Mutating a nanobody against a DUF718 domain protein

The nanobody in this example is modelled against a largely helical patch of a DUF718 domain protein. The patch includes a short, proline-rich loop and presents both nonpolar and charged side chains.

Target sequence: MTTTSTPKREEQRLAQIIRVKPEHIAEYVRIHNPIPEPIERRIRECNIIDYSIFHDPQTNLLFASFKYIGSDYQRDMERMRSDPETLKWWKVTDAMQESLNVNSQGSTDTSNAWWTPCREVFRQA

Starting nanobody: QVQLQESGGGLVQPGGSLRLSCAASGFTSGIDVMGWFRQAPGKEREFVAASYTIIGITNYADSVKGRFTISTDNAKNTVYLQMNSLNSGDTAVYYCAAIDRFVGRADRPESYAYWGQGTQVTVSS

The two are predicted to dock like this:
């Protein structure tokens, strides 16, 4: 009998929040239903699956949650940031959003995150 | 009232180039996606390329990547397909198509509400 254990990644589900500008809510929803195929394809190529974005209408927070199934998250995020179609997409979506980090310059800012990461405090399988 | 008018088809030698144009008229609310499809005799209609006109994102079938370029002139509601390095497999009737309000997938013909008459492209040695 062969026993092989692969260490589980410390965290496989990520969550982030940002605010959507009220005047852009309807258009934001429209362009995500569905997103353009090249954007969907790059997300999957960067090992992101089970991706949801929720909108709280009281606060206009957008809550994103996704599973990361890759082995090198930082490299996959670099691949995301280097994709010309993703950059065109982010120009559009960044203009509809308001970062909770006032110092952020947008989705390509690696020093000041555009979306605010959220800590997972509970999970039940 | 809504019309799509293709032009630029013809006979070309292998390795040659053609540029197709498609002018859209009669749209009152704008056009979210303009696309090109093709159909060879005895085959199903095949996706070639699409442009998400306002966002500027482009999508190509694998068989034409690197050889074909879709572009748009939004002021004229016109889409172009530059076809380079043509081979006999590119012989087909080429159709322009449009989606005024994007729903579904742009690489599927059932997503498109408006279609042109088609223009013949023939690649012969």
């Amino acid at each position: 009998m062969t026993t092989t254990s692969t260490p589980k990644r410390e965290e496989q589900r990520l969550a982030q929040i940002i605010r959507v500008k009220p005047e852009h809510i309807a258009e934001y929803v429209r362009i995500h239903n569905p997103i353009p195929e090249p954007i969907e394809r790059r997300i999957r190529e960067c090992n992101i699956i089970d991706y949801s974005i929720f909108h709280d209408p009281q606060t206009n927070l957008l809550f994103a949650s996704f599973k990361y199934i890759g082995s090198d998250y930082q490299r996959d995020m670099e691949r995301m940031r280097s994709d010309p179609e993703t950059l065109k997409w982010w120009k559009v979506t960044d203009a509809m959003q308001e970062s909770l980090n006032v110092n952020s310059q947008g989705s390509t800012d690696t020093s000041n995150a555009w979306w605010t990461p959220c800590r997972e405090v509970f999970r039940q399988a | 009232q809504v019309q799509l008018q293709e032009s630029g088809g013809g006979l070309v030698q292998p390795g040659g180039s053609l540029r197709l144009s498609c002018a859209a008229s009669g749209f009152t609310s704008g056009i979210d996606v303009m696309g090109w499809f093709r159909q060879a005799p005895g085959k199903e209609r095949e996706f070639v390329a699409a442009s998400y006109t306002i966002i500027g994102i482009t999508n190509y079938a694998d068989s034409v990547k690197g050889r074909f370029t879709i572009s748009t002139d939004n002021a004229k509601n016109t889409v172009y397909l530059q076809m380079n390095s043509l081979n006999s497999g590119d012989t087909a009737v080429y159709y322009c198509a449009a989606i005024d309000r994007f729903v579904g997938r742009a690489d599927r013909p059932e997503s498109y509400a408006y279609w042109g008459q088609g223009t013949q492209v023939t690649v012969s040695s």

The target's loop runs from Asn33 to Pro36, between a helix bearing Arg30 and Ile31 and another bearing Glu37 to Glu40. A further helical stretch supplies Glu85, Lys88, Trp89 and Val92. Residues are numbered sequentially along each chain, without an antibody numbering scheme, and every mutation is in the nanobody.

All structures and binding effects described here are computed predictions, not experimental findings. The starting design cannot be placed on the target with confidence.

1. The first mutant changes asparagine 59 to threonine in CDR2, the second antigen-binding loop. Asn59 has no reliable contacts to consult. With the starting design as the baseline, the mutation lowers predicted affinity. The placement remains uncertain, so contacts cannot explain the loss.

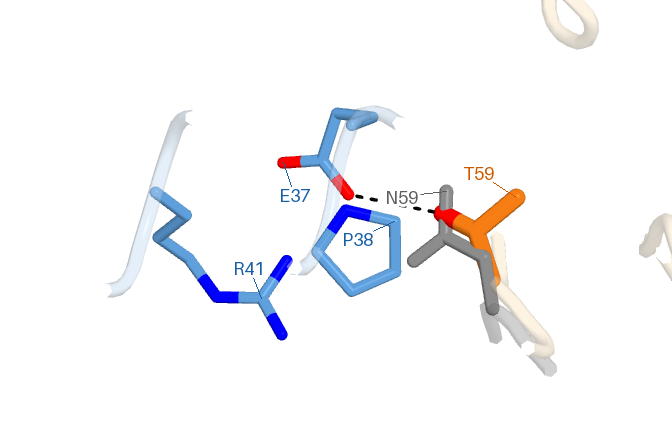
Asparagine 59 (gray) to threonine (orange), with target Glu37, Pro38 and Arg41 in blue. Only one of the repeated predictions is pictured each time, with dashes for its possible hydrogen bonds; a bond that most other predictions lack is treated as absent in the text.

2. Also in CDR2, tyrosine 52 changes to lysine, replacing a ring whose partners are unknown. Set against the starting design, this mutant is predicted to be a weaker binder. It too lacks a dependable pose, leaving the cause open.

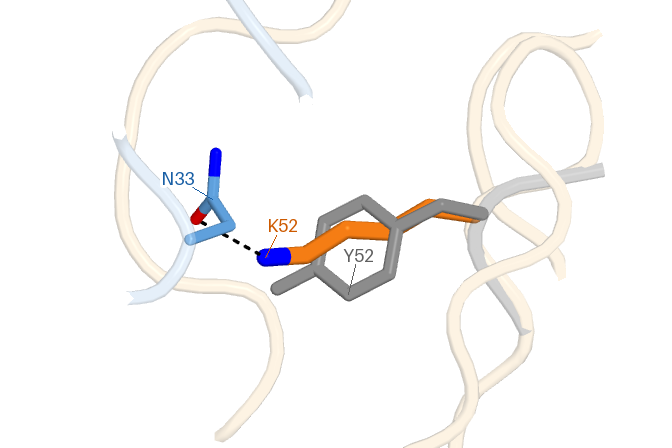
Tyrosine 52 to lysine near target Asn33, with the old binder laid onto the new pose.

3. Asparagine 59, still without assigned contacts, changes to arginine. In this mutant, the modelled hold on the target is weaker than that of the starting design. No trustworthy arrangement emerges to show why.

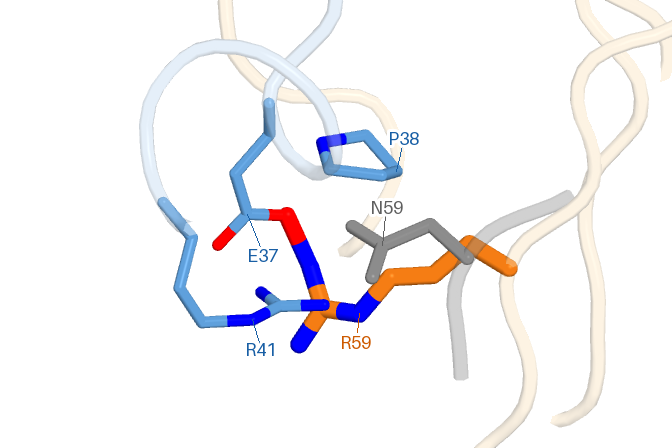
Asparagine 59 to arginine, with target Glu37, Pro38 and Arg41.

4. The same asparagine 59 changes to aspartate, similar in shape but negatively charged. This mutant is expected to bind more avidly than the starting design, and it becomes the best design so far. A pose can now be assigned: Asp59 rests against target Pro38 and forms a salt bridge with Arg41, although it also lies near the like charge of Glu37. Attraction to Arg41 may help settle the binder, something neither threonine nor arginine could offer through charge.

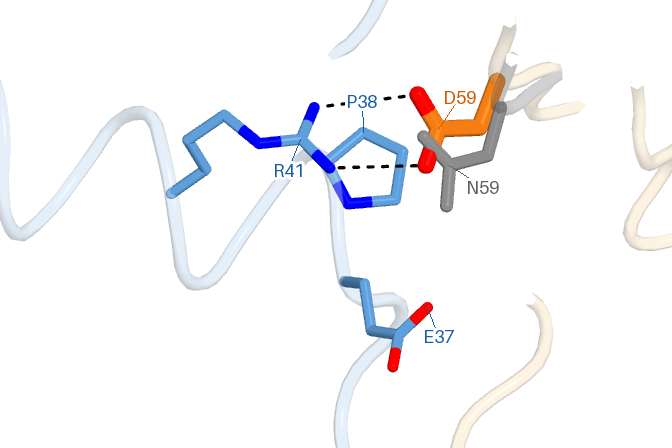
Asparagine 59 to aspartate, with target Glu37, Pro38 and Arg41.

5. In CDR2, isoleucine 55, which touches target Trp89, changes to methionine. Relative to the best design so far, the mutant is predicted to bind far better, and the mutation is kept. Met55 retains Trp89 and also reaches target Pro36 and Val92. Its longer, unbranched chain probably follows this nonpolar surface more closely than isoleucine can.

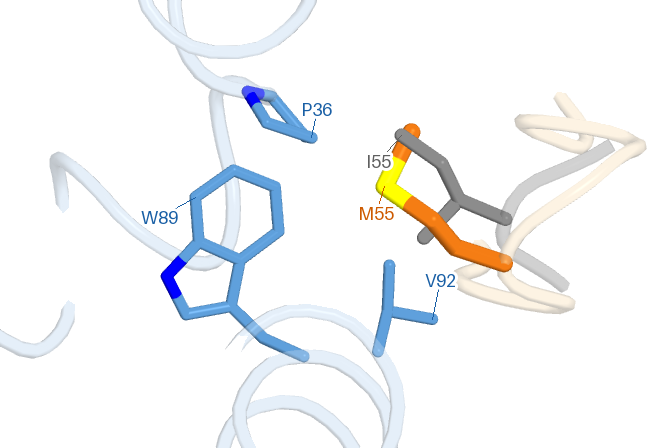
Isoleucine 55 to methionine, with target Pro36, Trp89 and Val92.

6. In CDR3, glycine 104, which only grazes target Pro34 and Glu37, changes to arginine. The mutation greatly raises computed affinity over the best design so far and is carried forward. Arg104 lies against target Pro34, Glu37 and Glu40, making a backbone-to-backbone hydrogen bond with Glu37 and a salt bridge with Glu40. Elsewhere, binder Phe102 gains contact with target Ile31 and Pro36, while binder Tyr52 loses its hydrogen bonds to Glu37 and its contact with Pro38. The new packing and charge pairing appear to outweigh those losses.

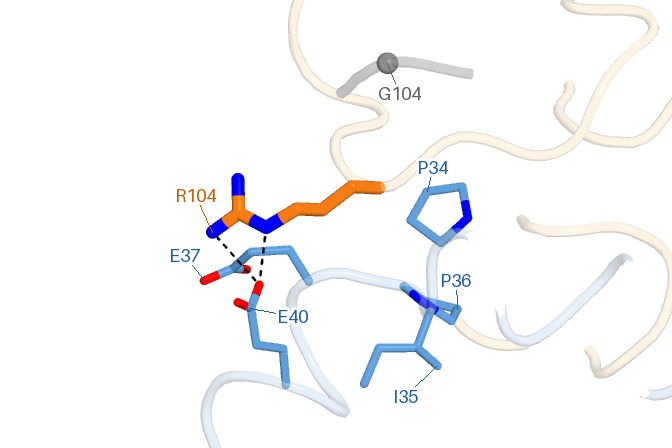
Glycine 104 to arginine beside target Pro34, Glu37 and Glu40, with the old binder laid onto the new pose.

7. Arginine 104, the salt-bridge partner of target Glu40, changes to histidine. Set against the best design so far, the mutant is a much weaker binder in the model. His104 touches the same residues, keeps the backbone bond and adds a hydrogen bond to the backbone of target Ile35, but the salt bridge is gone. Histidine is shorter and mostly uncharged at neutral pH, which probably accounts for the loss.

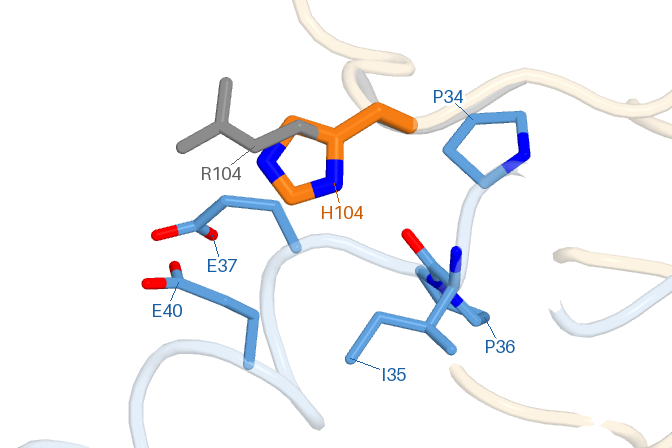
Arginine 104 to histidine, with target Pro34, Ile35, Glu37 and Glu40.

8. Arginine 104, lying along target Pro34, Glu37 and Glu40, next changes to asparagine. The predicted hold on the target is weaker than in the best design so far, so arginine stays. Asn104 keeps the backbone bond to Glu37 and hydrogen-bonds to Glu40 and the Ile35 backbone. A neutral hydrogen bond to Glu40 seems only a partial substitute for a salt bridge.

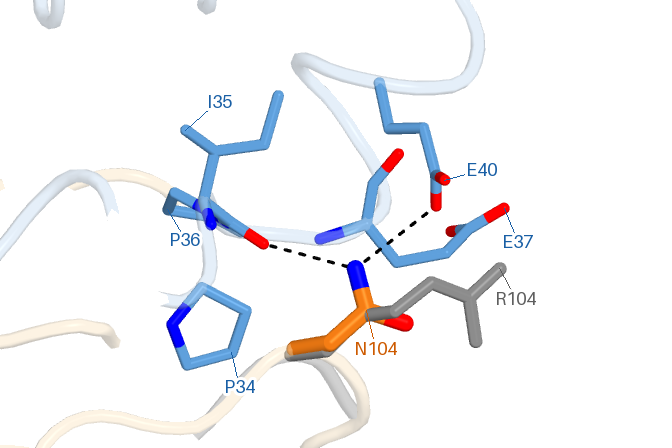
Arginine 104 to asparagine, with target Pro34, Ile35, Glu37 and Glu40.

9. Tyrosine 52, now resting on target Pro36, changes to histidine. The mutant is expected to bind far less avidly than the best design so far. His52 still touches Pro36, but other binder contacts shift: Met55 trades target Val92 for Pro36, Phe102 loses Pro36, and Ile57 and Thr58 gain contacts with target Glu85. The larger tyrosine ring may therefore help position its neighbours, since the direct contact does not explain the result.

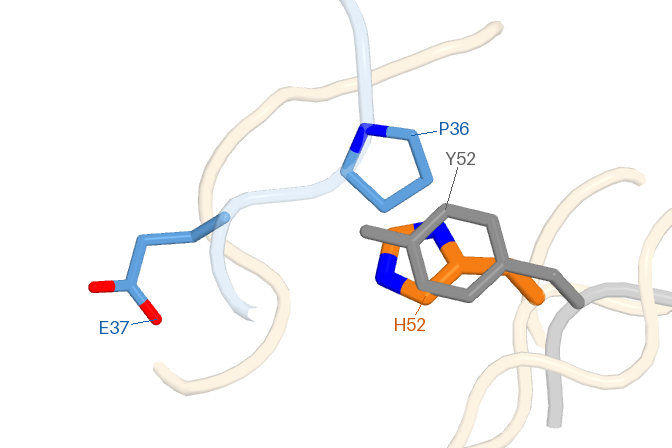
Tyrosine 52 to histidine, with target Pro36 and Glu37.

10. In CDR3, phenylalanine 102, which sits against target Ile31 and Pro36, changes to methionine. Relative to the best design so far, the mutant is predicted to bind better, and it takes over that role. Met102 has the same partners. A flexible chain may fit them more comfortably than a rigid ring, although the contacts alone do not show this.

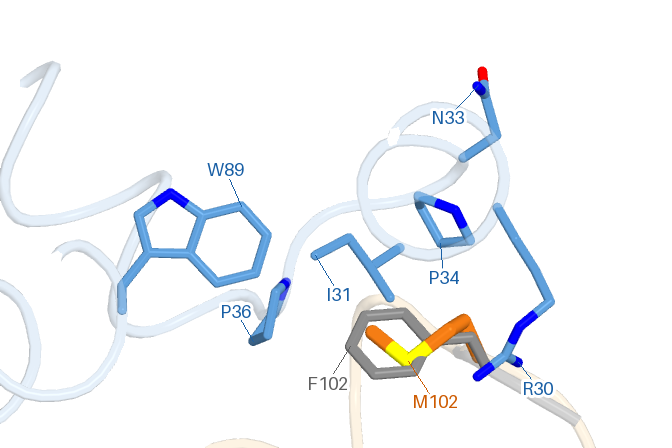
Phenylalanine 102 to methionine, with target residues including Ile31, Pro36 and Trp89.

11. In CDR2, isoleucine 57 changes to valine. The isoleucine touches target Pro36, Pro38, Ile39 and Trp89. The mutation leaves computed affinity near that of the best design so far and is not adopted. Val57 keeps only Pro38 and Ile39, suggesting that the extra reach of isoleucine adds little.

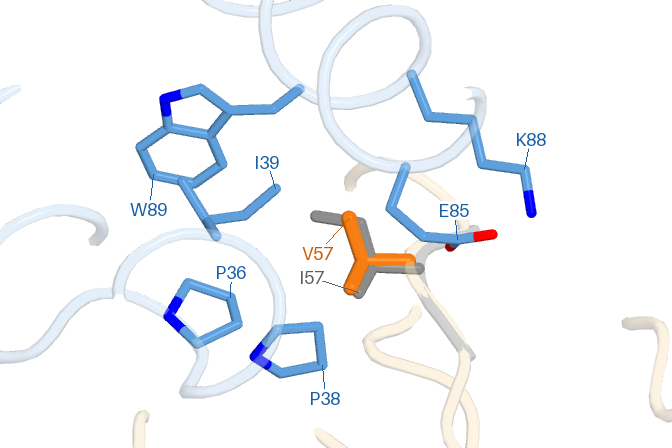
Isoleucine 57 to valine, with target Pro36, Pro38, Ile39 and Trp89.

12. Isoleucine 54, a CDR2 residue in contact with target Val92, changes to asparagine. Set against the best design so far, this is a weaker predicted binder. Asn54 finds no lasting partner, probably because a polar amide is a poor match for the hydrocarbon side chain of valine.

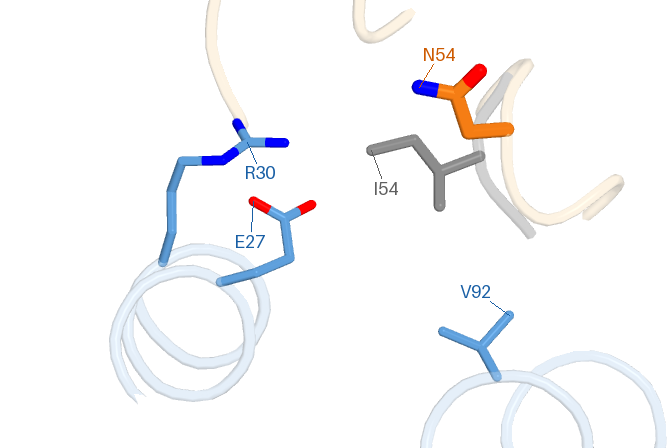
Isoleucine 54 to asparagine, with target Glu27, Arg30 and Val92.

13. Methionine 55, which now spans target Ile31, Trp89 and Val92, changes to glycine. The modelled hold on the target is much weaker than in the best design so far. Gly55 merely brushes target Lys88 and Val92. Binder Tyr52 and Asp59 pick up target Pro38, and binder Ile54 reaches Ile31, but these gains apparently cannot replace the buried methionine.

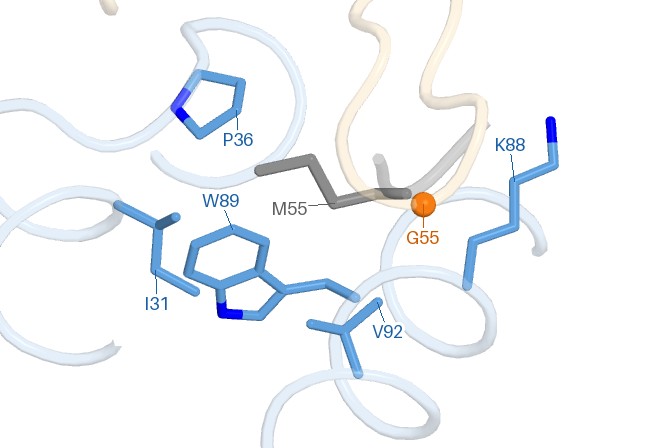
Methionine 55 to glycine, with target Ile31, Lys88, Trp89 and Val92.

14. Isoleucine 54, the neighbour of target Val92, changes to tryptophan. The mutant is expected to bind far less avidly than the best design so far. It can no longer be placed reliably, so its contacts are unknown. One possibility is that the indole ring is too bulky for the site.

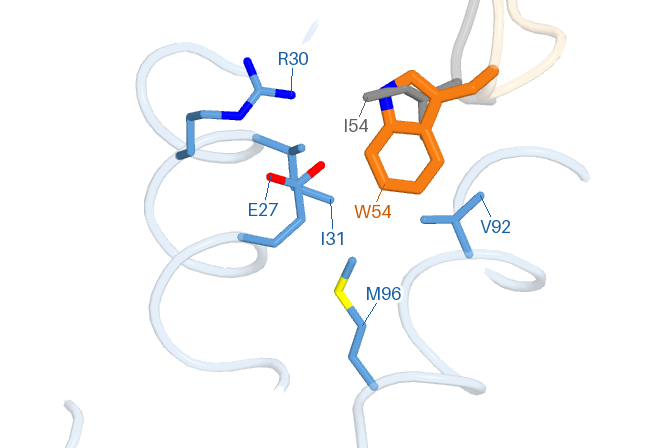
Isoleucine 54 to tryptophan near target Arg30, Ile31, Val92 and Met96, with the mutant laid onto the earlier pose.

15. Arginine 104, touching target Pro34 and Glu37 and paired with Glu40, changes to lysine. Relative to the best design so far, predicted binding is about the same, and arginine is retained. Lys104 preserves the packing, the backbone bond and the salt bridge. Alongside histidine and asparagine, this suggests that a long, positively charged chain matters more than the particular head group.

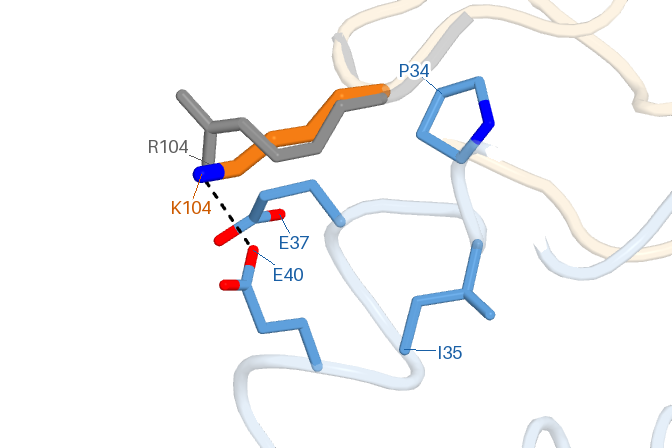
Arginine 104 to lysine, with target Pro34, Ile35, Glu37 and Glu40.

16. Arginine 104, with those same partners, changes back to glycine. With the best design so far as the baseline, the mutation sharply lowers computed affinity. Gly104 scarcely meets target Pro34, and binder Met102 loses Ile31 and Pro36. Binder Tyr52 regains a hydrogen bond to the Glu37 backbone and, with Asp59, touches Pro38. This largely reverses the shift in mutant 6, implying that Arg104 also helps hold residue 102 against the target.

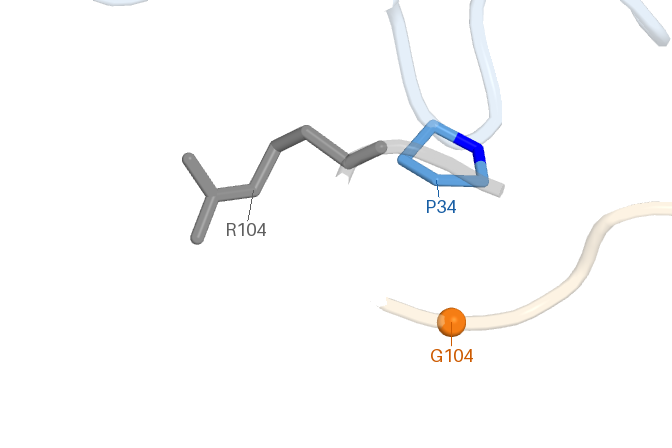
Arginine 104 to glycine near target Pro34, with the old binder laid onto the new pose.

17. In CDR2, glycine 56, whose backbone hydrogen-bonds to target Lys88, changes to glutamate. Set against the best design so far, the mutant is predicted to be a roughly equivalent binder and is not kept. Glu56 makes the same backbone bond and no salt bridge, so its side chain seems to contribute little.

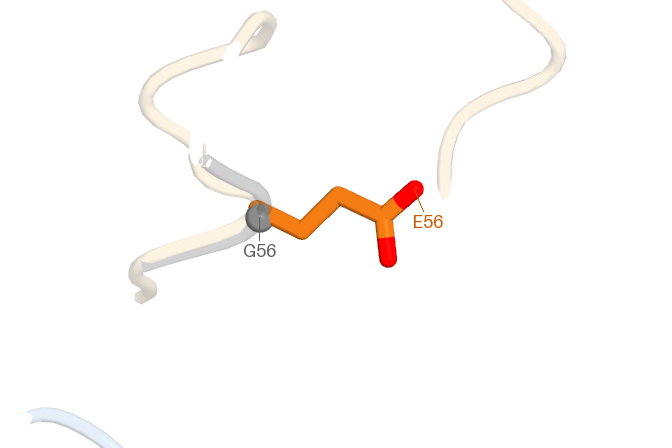
Glycine 56 to glutamate, with no target residue close enough to be drawn.

18. Aspartate 59 changes to leucine. At this stage the aspartate lies near the like charge of target Glu37 and no longer pairs with Arg41. The modelled hold on the target is essentially unchanged, and the best design so far stands. Leu59 makes no consistent contact. The charge that helped in mutant 4 may have become dispensable once other contacts formed.

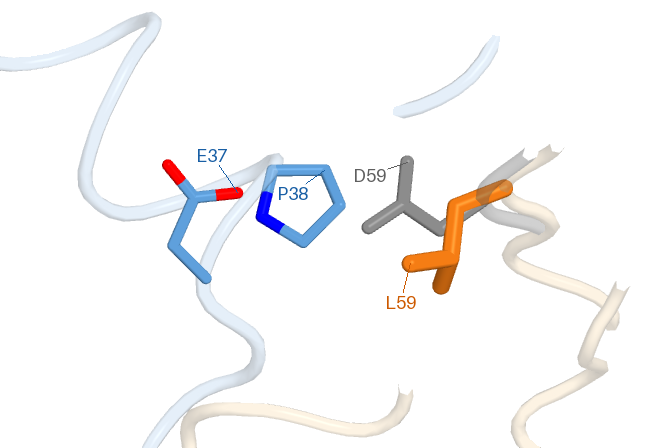
Aspartate 59 to leucine, with target Glu37 and Pro38.

The best design overall is mutant 10, which combines asparagine 59 to aspartate, isoleucine 55 to methionine, glycine 104 to arginine and phenylalanine 102 to methionine. It has a confidently modelled interface and is predicted to bind far better than the starting design.

Final nanobody: QVQLQESGGGLVQPGGSLRLSCAASGFTSGIDVMGWFRQAPGKEREFVAASYTIMGITDYADSVKGRFTISTDNAKNTVYLQMNSLNSGDTAVYYCAAIDRMVRRADRPESYAYWGQGTQVTVSS

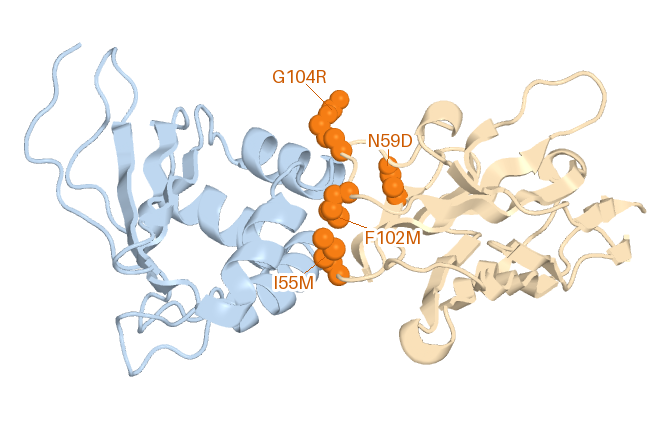
The final complex, with the target in pale blue, the binder in pale orange and the mutated side chains as orange spheres.

The predictions favor a binder that covers the target's nonpolar Ile31, Pro36, Trp89 and Val92 while pairing a positive charge with Glu40. In this nanobody, that means methionine at 55, arginine or lysine at 104, and preferably methionine at 102, supported by tyrosine at 52 and a moderately sized nonpolar residue such as isoleucine at 54. Binder Asp32 also pairs with target Arg30, binder Thr58 bonds through its backbone to Glu85, and binder Arg105 leans on Glu37, although no mutant tests these positions. Valine at 57, glutamate at 56 and leucine at 59 are each tolerated in the finished interface. The predictions disfavor removing the side chain at 55, a short or neutral residue at 104, histidine or lysine at 52, and a polar or very bulky residue at 54.